# Designing a minibinder against a VapC family toxin

The target is a type II toxin-antitoxin system VapC family toxin from Flavobacteriaceae.

Target sequence: MNKLLLDSNIIIGVANGKFDISQIENTTLLVSEITRLEVFGYHKLRSQEEKLLEQFFKNIQCLPVSKTIINLAIEFRKQKSMSIGDAIIATIAINHKLPLSTANTKDFQHIEKLDLVNPLEI

Starting binder sequence: SNMTVEEYEQEIRDAKAFKAEVRAEIDALRAKRAAGEFSDDDRDELRLKEEIHGTIKLLIMPYGEQRRAQVREDARNQ

Modelled complex:
Amino acid sequence: MNKLLLDSNIIIGVANGKFDISQIENTTLLVSEITRLEVFGYHKLRSQEEKLLEQFFKNIQCLPVSKTIINLAIEFRKQKSMSIGDAIIATIAINHKLPLSTANTKDFQHIEKLDLVNPLEI
Amino acid sequence: SNMTVEEYEQEIRDAKAFKAEVRAEIDALRAKRAAGEFSDDDRDELRLKEEIHGTIKLLIMPYGEQRRAQVREDARNQ
């Protein structure tokens, strides 16, 4: 059973038809609490959109941002300029031994233990 | 606890209808961007609508599997 951690850019890529979702039909999908924050925290979120997101997050494993995650993310940001979100999601992927799906693999190249999958290059 | 096959089919139809509405909103925002009248609020909205559209596509996959499982269960109980 394959598992895959999604960032927001991959979800957007699915919406825009940039990759074929049949490639992930047999993959267990995970998201992080950062993705949950990005979508639920939008100040113009409509009720119908919120209910849909609640259904999605109820049926998918959403990985927390623990103190351990924050401590390791701090170390990654010391090594190279990277956004807070990128540092956290990379750390979550490493801590759970998950491949990270991202279109921006260059932003993560300095992180040796991170298994990167760029669905746009398939 | 499980829904009937017909209930799963209705949820899939509703999700597809909502996906089409969100696609129309995305297309309208992109047209606004092309016209050069694209605010920071519009940029945030476009990103959110794109995420919602992708989420709907990903949600439909497990509903389809649950419908197929319920078809198998119904066949066993005949």

All structures and binding effects described here are computed predictions, not measurements.

## Aspartate 41 to isoleucine, aspartate 44 to serine, leucine 59 to glycine

Q: Hypothetically, would these replacements in the binder's second helix make binding worse or better?

A: Much worse, by prediction, with no reliable bound structure. Originally, Asp41 forms a salt bridge with target Lys44, Asp44 grazes target Tyr42, and Leu59 rests on target Phe56. Glycine removes that nonpolar side chain and may loosen the helix, but the three effects cannot be separated.

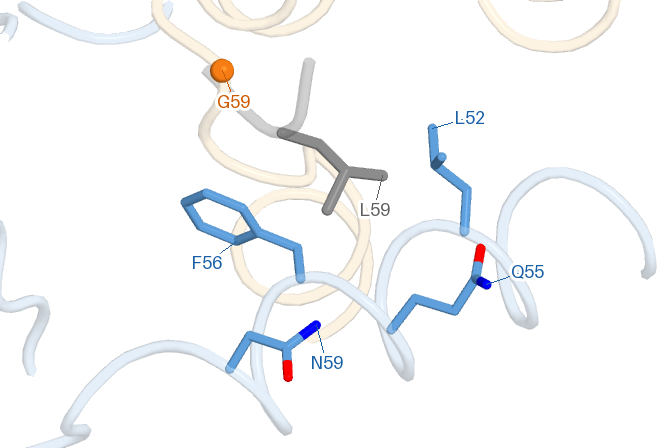
Leucine 59 to glycine, overlaid on the earlier pose near target Gln55 and Phe56, with the old side chain gray, the new orange and target residues blue. The close-ups each come from a single predicted structure, whose polar contacts are dashed; the description keeps to bonds found in a majority of the models.

## Lysine 49 to alanine

Q: Is the lysine 49 to alanine variant predicted to bind less or more avidly than the best design so far?

A: Far less avidly, and the model cannot place it with confidence. Binder Lys49, in the second helix, pairs with target Glu49 despite the nearby positive charge of target Arg46. Alanine may be too short and nonpolar to engage that glutamate.

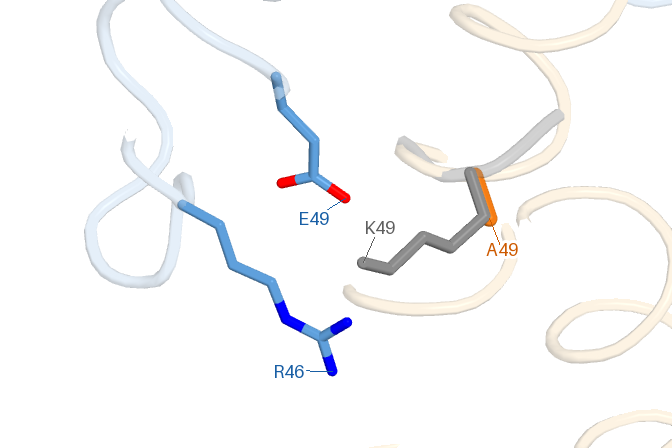
Lysine 49 to alanine, overlaid on the earlier pose beside target Arg46 and Glu49.

## Arginine 23 to proline, glutamate 50 to aspartate, glycine 54 to leucine

Q: How do these replacements change predicted affinity?

A: They probably lower it, and no dependable pose emerges. Beforehand, binder Arg23 hydrogen-bonds to the backbone of target Ala15, Glu50 touches target Ile12, and Gly54 lies close to target Ile11, Val14 and Ala15. Proline could disrupt the first helix and leucine could crowd the second helix's contact face, though neither is tested alone.

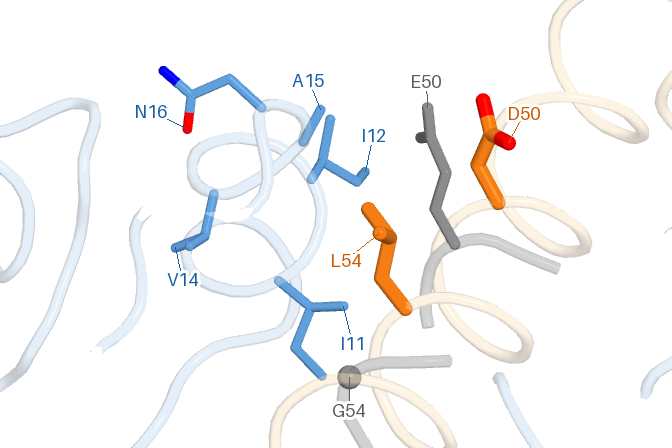
Glycine 54 to leucine and glutamate 50 to aspartate, near target Ile11, Ile12, Val14 and Ala15.

## Phenylalanine 18 to tyrosine

Q: Does phenylalanine 18 to tyrosine improve on the best design so far?

A: No, predicted binding is on a par. This first-helix ring still meets target Gln48, Glu49 and Leu52, and now reaches Arg46. Elsewhere, binder Gln66 gains a hydrogen bond to target Asn59, while the Asp41 salt bridge and binder Leu48's contact with target Val39 disappear. The polar surroundings seem to tolerate a hydroxyl, but Phe18 stays.

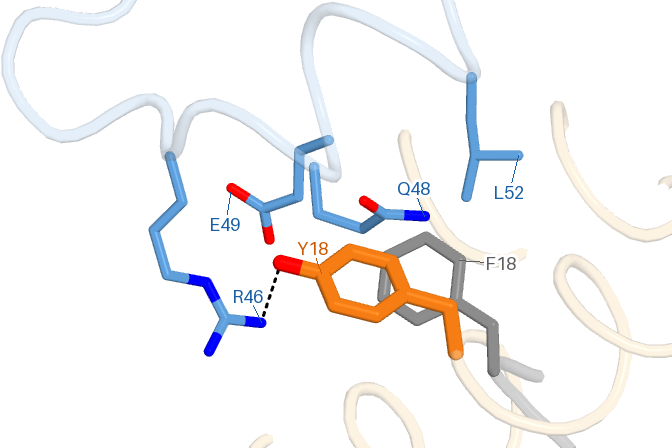
Phenylalanine 18 to tyrosine, among target Arg46, Gln48, Glu49 and Leu52.

## Glutamate 45 to arginine, lysine 49 to arginine, leucine 58 to phenylalanine

Q: Should I prioritize this variant when choosing binders to make?

A: No, predicted binding falls sharply, and its placement is uncertain. Along the original second helix, Glu45 makes a backbone hydrogen bond with target Tyr42, Lys49 pairs with target Glu49, and Leu58 sits against target Val14 and Phe56. Repulsion from target Arg46 or crowding by the new ring might contribute, but the cause is unresolved.

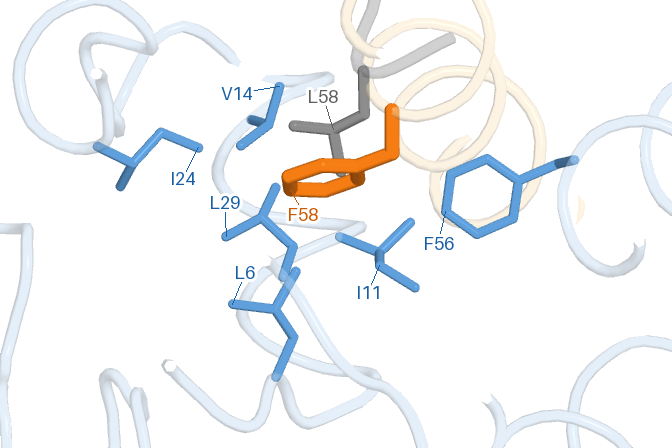
Leucine 58 to phenylalanine, near target Ile11, Val14, Ile24 and Phe56.

## Leucine 48 to phenylalanine

Q: How does leucine 48 to phenylalanine compare with the best design so far?

A: It is predicted to outperform it by a wide margin and is carried forward. The second-helix ring keeps leucine's contacts with target Val39, Tyr42 and Leu45 and adds Glu49. Binder Ile52 and Thr55 also gain contact with target Leu52, although the Asp41 salt bridge goes. A broad aromatic side chain probably fills this largely nonpolar pocket more completely.

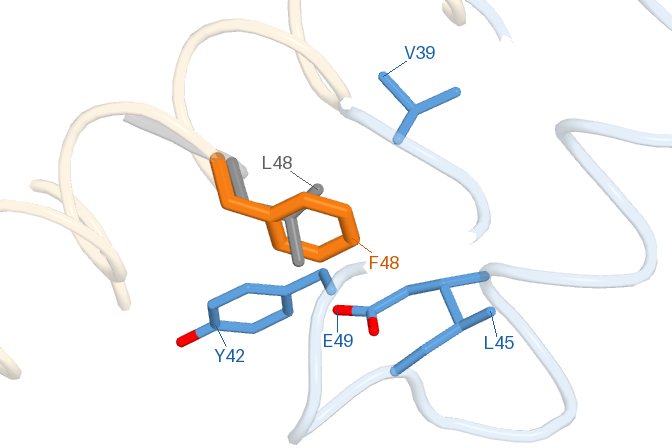
Leucine 48 to phenylalanine, against target Val39, Tyr42, Leu45 and Glu49.

## Glutamate 51 to isoleucine, isoleucine 52 to leucine

Q: Would these second-helix replacements be expected to make binding worse or better?

A: Better, and both are kept. Binder Glu51 hydrogen-bonds to target Ser8 but sits near the like-charged Glu38. Ile51 trades that bond for close contact with target Ser8, Ile12, Glu38 and Val39, and binder Arg47 gains a salt bridge to Glu38. Binder Leu52 retains target Glu49 and Leu53 but loses target Leu52. Relief of repulsion is a plausible explanation, though neither replacement is isolated.

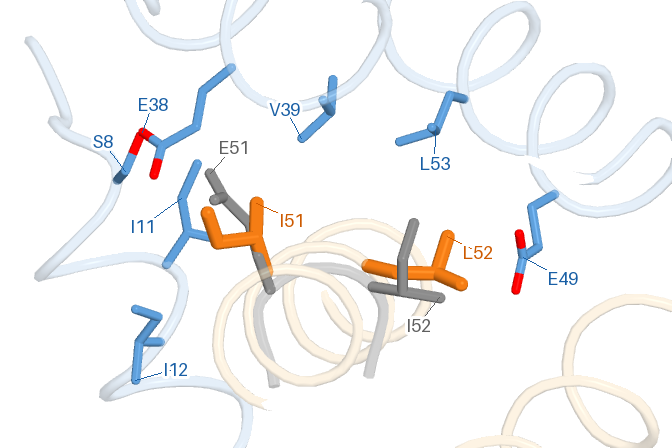
Glutamate 51 to isoleucine and isoleucine 52 to leucine, near target Ser8, Glu38, Val39 and Leu53.

## Phenylalanine 48 to tyrosine

Q: Is the phenylalanine 48 to tyrosine variant modelled to bind less or more avidly than the best design so far?

A: About equally avidly, so Phe48 remains. Tyrosine occupies the same pocket, gaining a hydrogen bond to target Glu49 while losing contact with target Leu53. The shared ring seems to matter more than the hydroxyl.

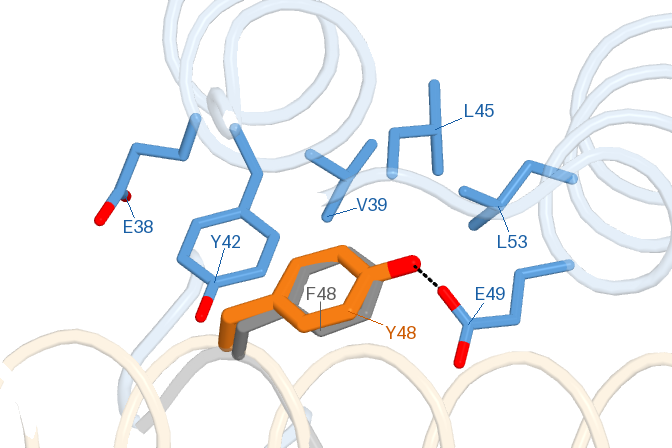
Phenylalanine 48 to tyrosine, with target Val39, Tyr42, Glu49 and Leu53.

## Glutamate 50 to glutamine, isoleucine 51 to glutamate, threonine 55 to leucine

Q: How does this second-helix combination change computed affinity?

A: It probably lowers it. Binder Gln50 preserves glutamate's contacts with target Ile12 and Asn16. Glu51 regains its bond to target Ser8 but returns a negative charge beside Glu38. Leu55 exchanges target Leu53 for Ile11 and Val39, while binder Phe48 loses target Leu53 and binder Leu58 loses target Phe56. Repulsion, crowding or both could be responsible.

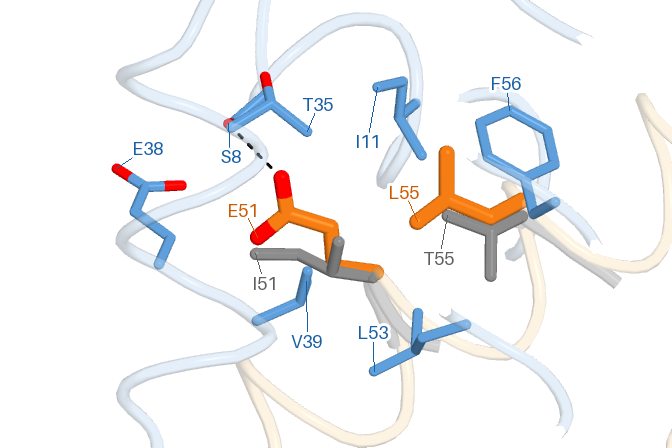
Isoleucine 51 to glutamate and threonine 55 to leucine, near target Ser8, Ile11, Glu38 and Phe56.

## Phenylalanine 48 to methionine

Q: Does phenylalanine 48 to methionine improve on the best design so far?

A: No, predicted binding declines. Methionine holds on to target Tyr42 and Leu45 but gives up Val39, Glu49 and Leu53, and binder Met61 loses target Ile21. A slender, flexible chain apparently fills the pocket less well than a ring.

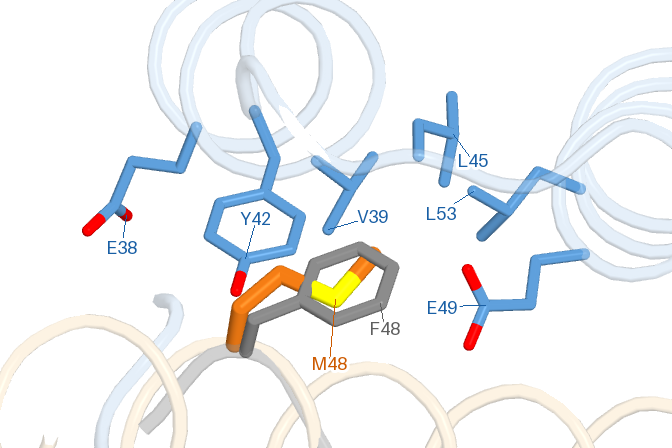
Phenylalanine 48 to methionine, with target Val39, Tyr42, Leu45 and Leu53.

## Arginine 47 to serine, threonine 55 to leucine

Q: Should I prioritize this pair of second-helix replacements?

A: No, binding is expected to fall. Serine forfeits binder Arg47's hydrogen bond to target Asn9, contact with Ile12 and salt bridge with Glu38. Leu55 reaches target Ile11, but binder Phe48 and Leu58 lose the same contacts as in the earlier Leu55 variant. That repetition suggests leucine displaces its neighbors, although serine may share the blame.

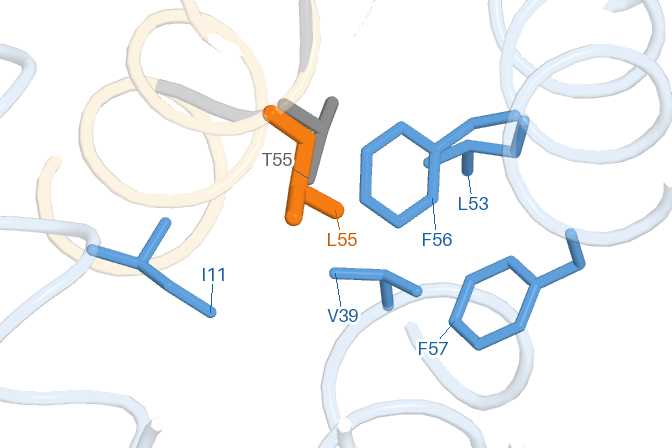
Threonine 55 to leucine, near target Ile11, Leu53 and Phe56.

## Threonine 55 to serine, proline 62 to methionine, glutamate 65 to methionine

Q: How does this variant compare with the best design so far?

A: It is predicted to outperform it substantially, and all three second-helix replacements are adopted. Ser55 keeps target Phe56 but releases Leu53. Where Pro62 only brushes target Glu25, Met62 lies against target Phe56 and Asn59. Met65 reaches target Glu25, whereas Glu65 has no lasting contact. Binder Met61 also gains target Glu25, and Gln66 hydrogen-bonds to target Asn59. Removing proline may steady the helix while the methionines extend the interface, but individual contributions are unknown.

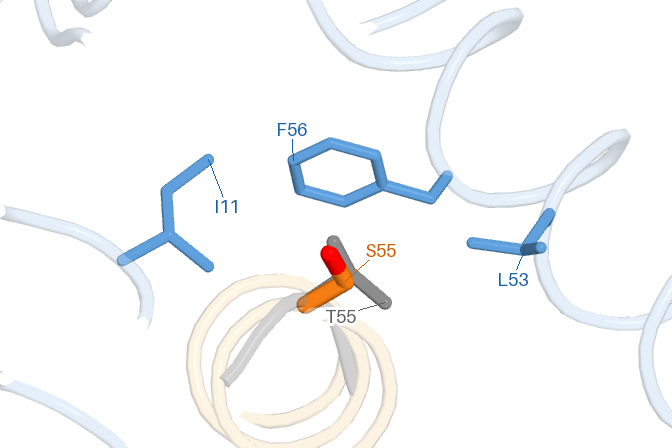
Threonine 55 to serine, near target Ile11, Leu53 and Phe56.

## Glutamate 21 to asparagine, aspartate 44 to isoleucine

Q: Would these replacements be expected to make binding worse or better?

A: Neither, and they are set aside. In the first helix, Asn21 loses glutamate's faint contact with target Gln48. In the second, Ile44 leans on target Tyr42 more fully than aspartate does. Both positions appear peripheral.

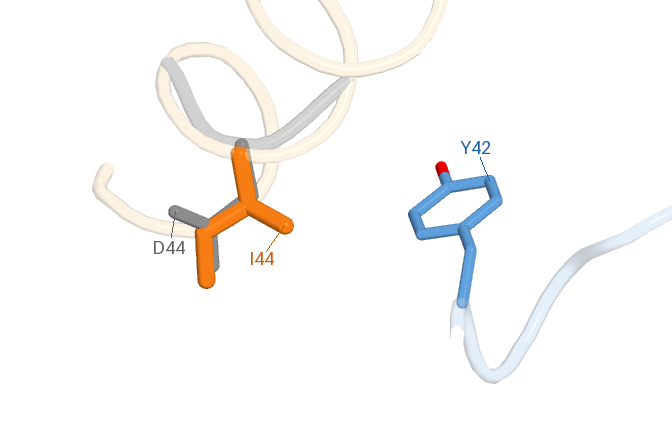
Aspartate 44 to isoleucine, beside target Tyr42.

## Glycine 54 to glutamate, arginine 68 to glutamine

Q: Is this variant predicted to bind less or more avidly than the best design so far?

A: Far less avidly. Binder Glu54 presses against target Ile11 and Ala15 and hydrogen-bonds to the Ala15 backbone, but binder Arg23 and His53 lose Ala15, and Ile51 loses target Ser8. Gln68 gives up only a marginal contact with target Glu25. Together with the Leu54 variant, this suggests little room at position 54, though neither variant isolates it.

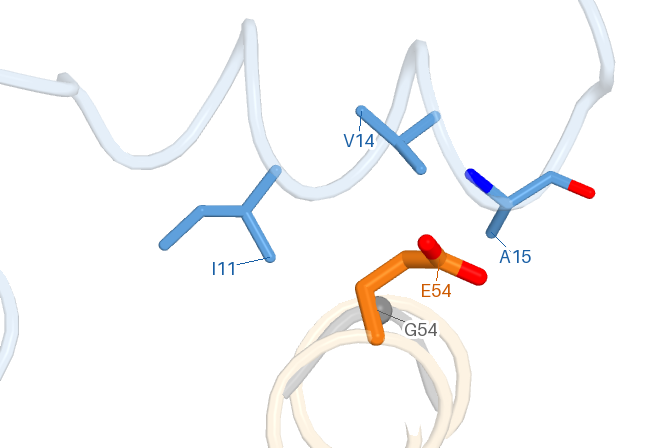
Glycine 54 to glutamate, against target Ile11, Val14 and Ala15.

## Glutamate 45 to lysine, glutamate 50 to phenylalanine, isoleucine 51 to leucine

Q: How do these second-helix replacements change modelled affinity?

A: They probably leave it unchanged and are not kept. Binder Lys45 still touches target Tyr42, Phe50 adds target Asn16 to Ile12, and Leu51 adds target Ile11 to isoleucine's contacts. Position 51 seems to accept either branched nonpolar residue.

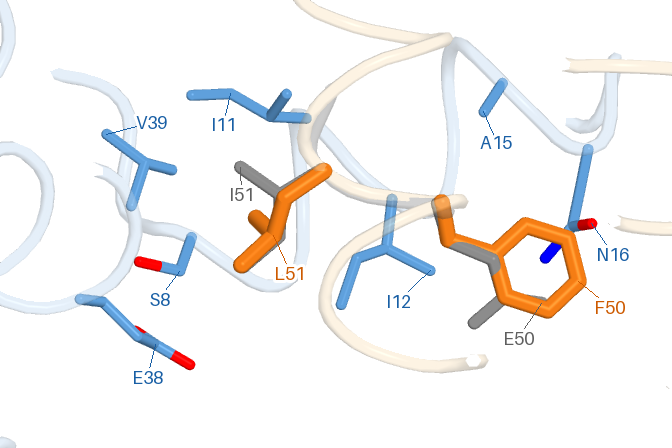
Isoleucine 51 to leucine and glutamate 50 to phenylalanine, near target Ile11, Ile12, Asn16 and Glu38.

## Lysine 49 to glutamine, glutamate 50 to glycine

Q: Does this pair improve on the best design so far?

A: No, predicted binding is on a par, so neither is adopted. Binder Gln49 swaps the salt bridge with target Glu49 for a hydrogen bond and removes the positive charge near target Arg46. Gly50 retains only light contact around target Ile12. Given the alanine result, position 49 may need polar reach more than charge.

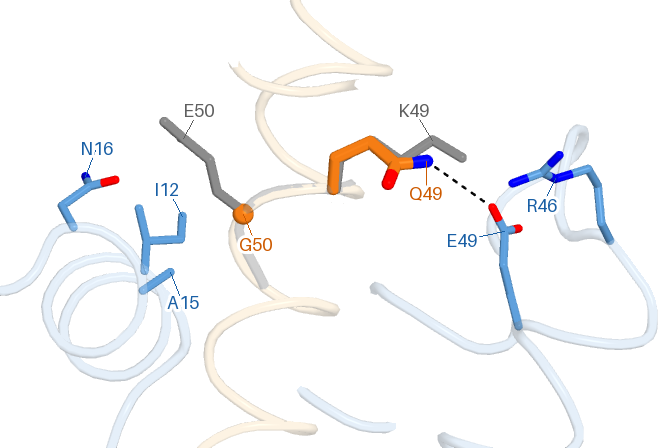
Glutamate 50 to glycine and lysine 49 to glutamine, near target Ile12, Arg46 and Glu49.

## Aspartate 41 to tyrosine

Q: Should I prioritize aspartate 41 to tyrosine?

A: There is no particular reason to, as predicted binding is essentially unchanged. Binder Asp41 now only skims target Lys44, and tyrosine merely skims target His43. Binder Ile56 loses target Leu52 with little apparent cost. Position 41 seems to lie at the rim, and aspartate stays.

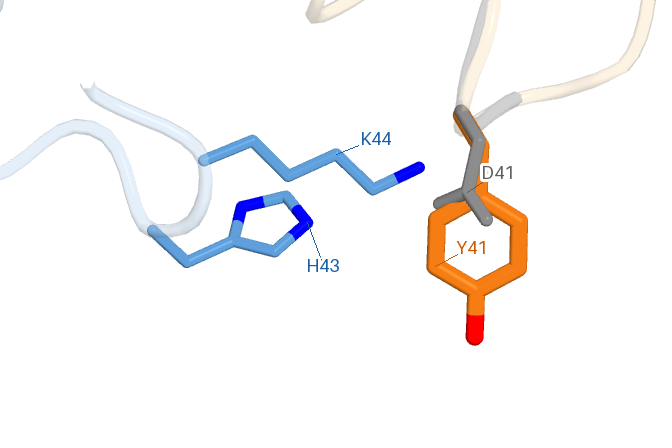
Aspartate 41 to tyrosine, near target His43 and Lys44.

## Glutamate 21 to tyrosine, arginine 30 to histidine, arginine 47 to tyrosine

Q: How does this variant compare with the best design so far?

A: It probably matches it in predicted binding and is not adopted. In the first helix, Tyr21 grazes target Arg46 instead of Gln48, and His30 loses the hydrogen bond to target Asn16, which binder Glu50 picks up. Tyr47 loses target Asn9 but keeps Ile12 and hydrogen-bonds to Glu38. A large hydrogen-bond donor can apparently stand in for Arg47.

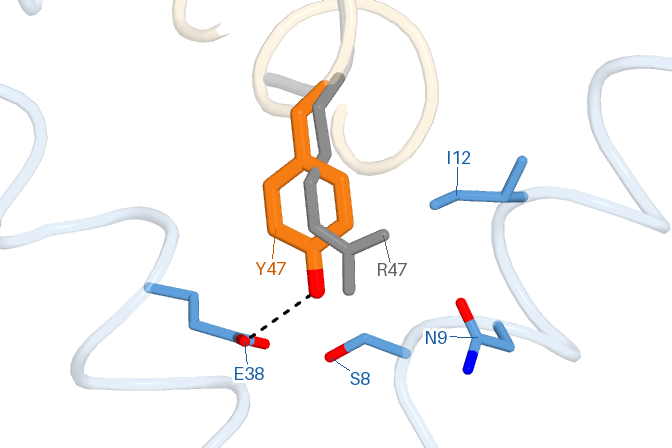
Arginine 47 to tyrosine, near target Asn9, Ile12 and Glu38.

## What this target wants from a binder

The best design overall carries Phe48, Ile51, Leu52, Ser55, Met62 and Met65. Its interface is modelled with confidence, and it is predicted to bind far better than the starting design.

Final binder sequence: SNMTVEEYEQEIRDAKAFKAEVRAEIDALRAKRAAGEFSDDDRDELRFKEILHGSIKLLIMMYGMQRRAQVREDARNQ

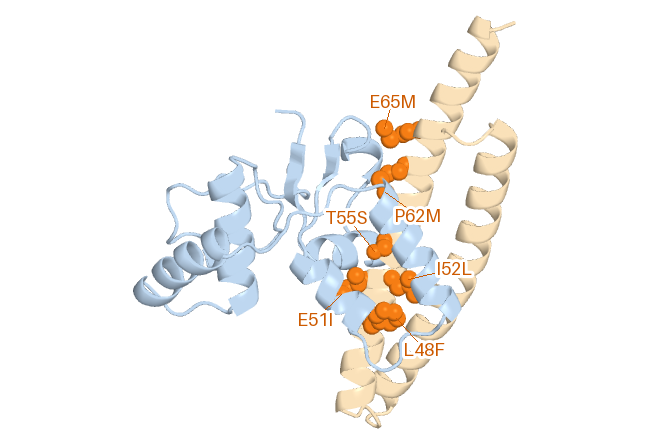
The final complex, with the target pale blue, the binder pale orange and side chains that differ from the start as orange spheres.

The predictions favor an interface carried mainly by the binder's second helix. The clearest preference is an aromatic ring at binder position 48, facing target Val39, Tyr42 and Leu45. Position 49 appears to need a long polar side chain, such as lysine or glutamine, that reaches target Glu49.

Evidence from combined replacements favors isoleucine or leucine at binder position 51 and arginine or tyrosine at 47, both beside target Glu38. It also favors glycine at 54, a small residue at 55, leucines at 52, 58 and 59, and methionines at 62 and 65, extending contact across target Phe56, Asn59 and Glu25. Binder positions 21, 41, 44 and 50 look tolerant.

The predictions argue against methionine or leucine at 48 and alanine at 49, and more tentatively against a negative charge at 51 or bulk at 54 and 55. A new contact is not enough in itself, especially when it comes at the expense of neighboring ones.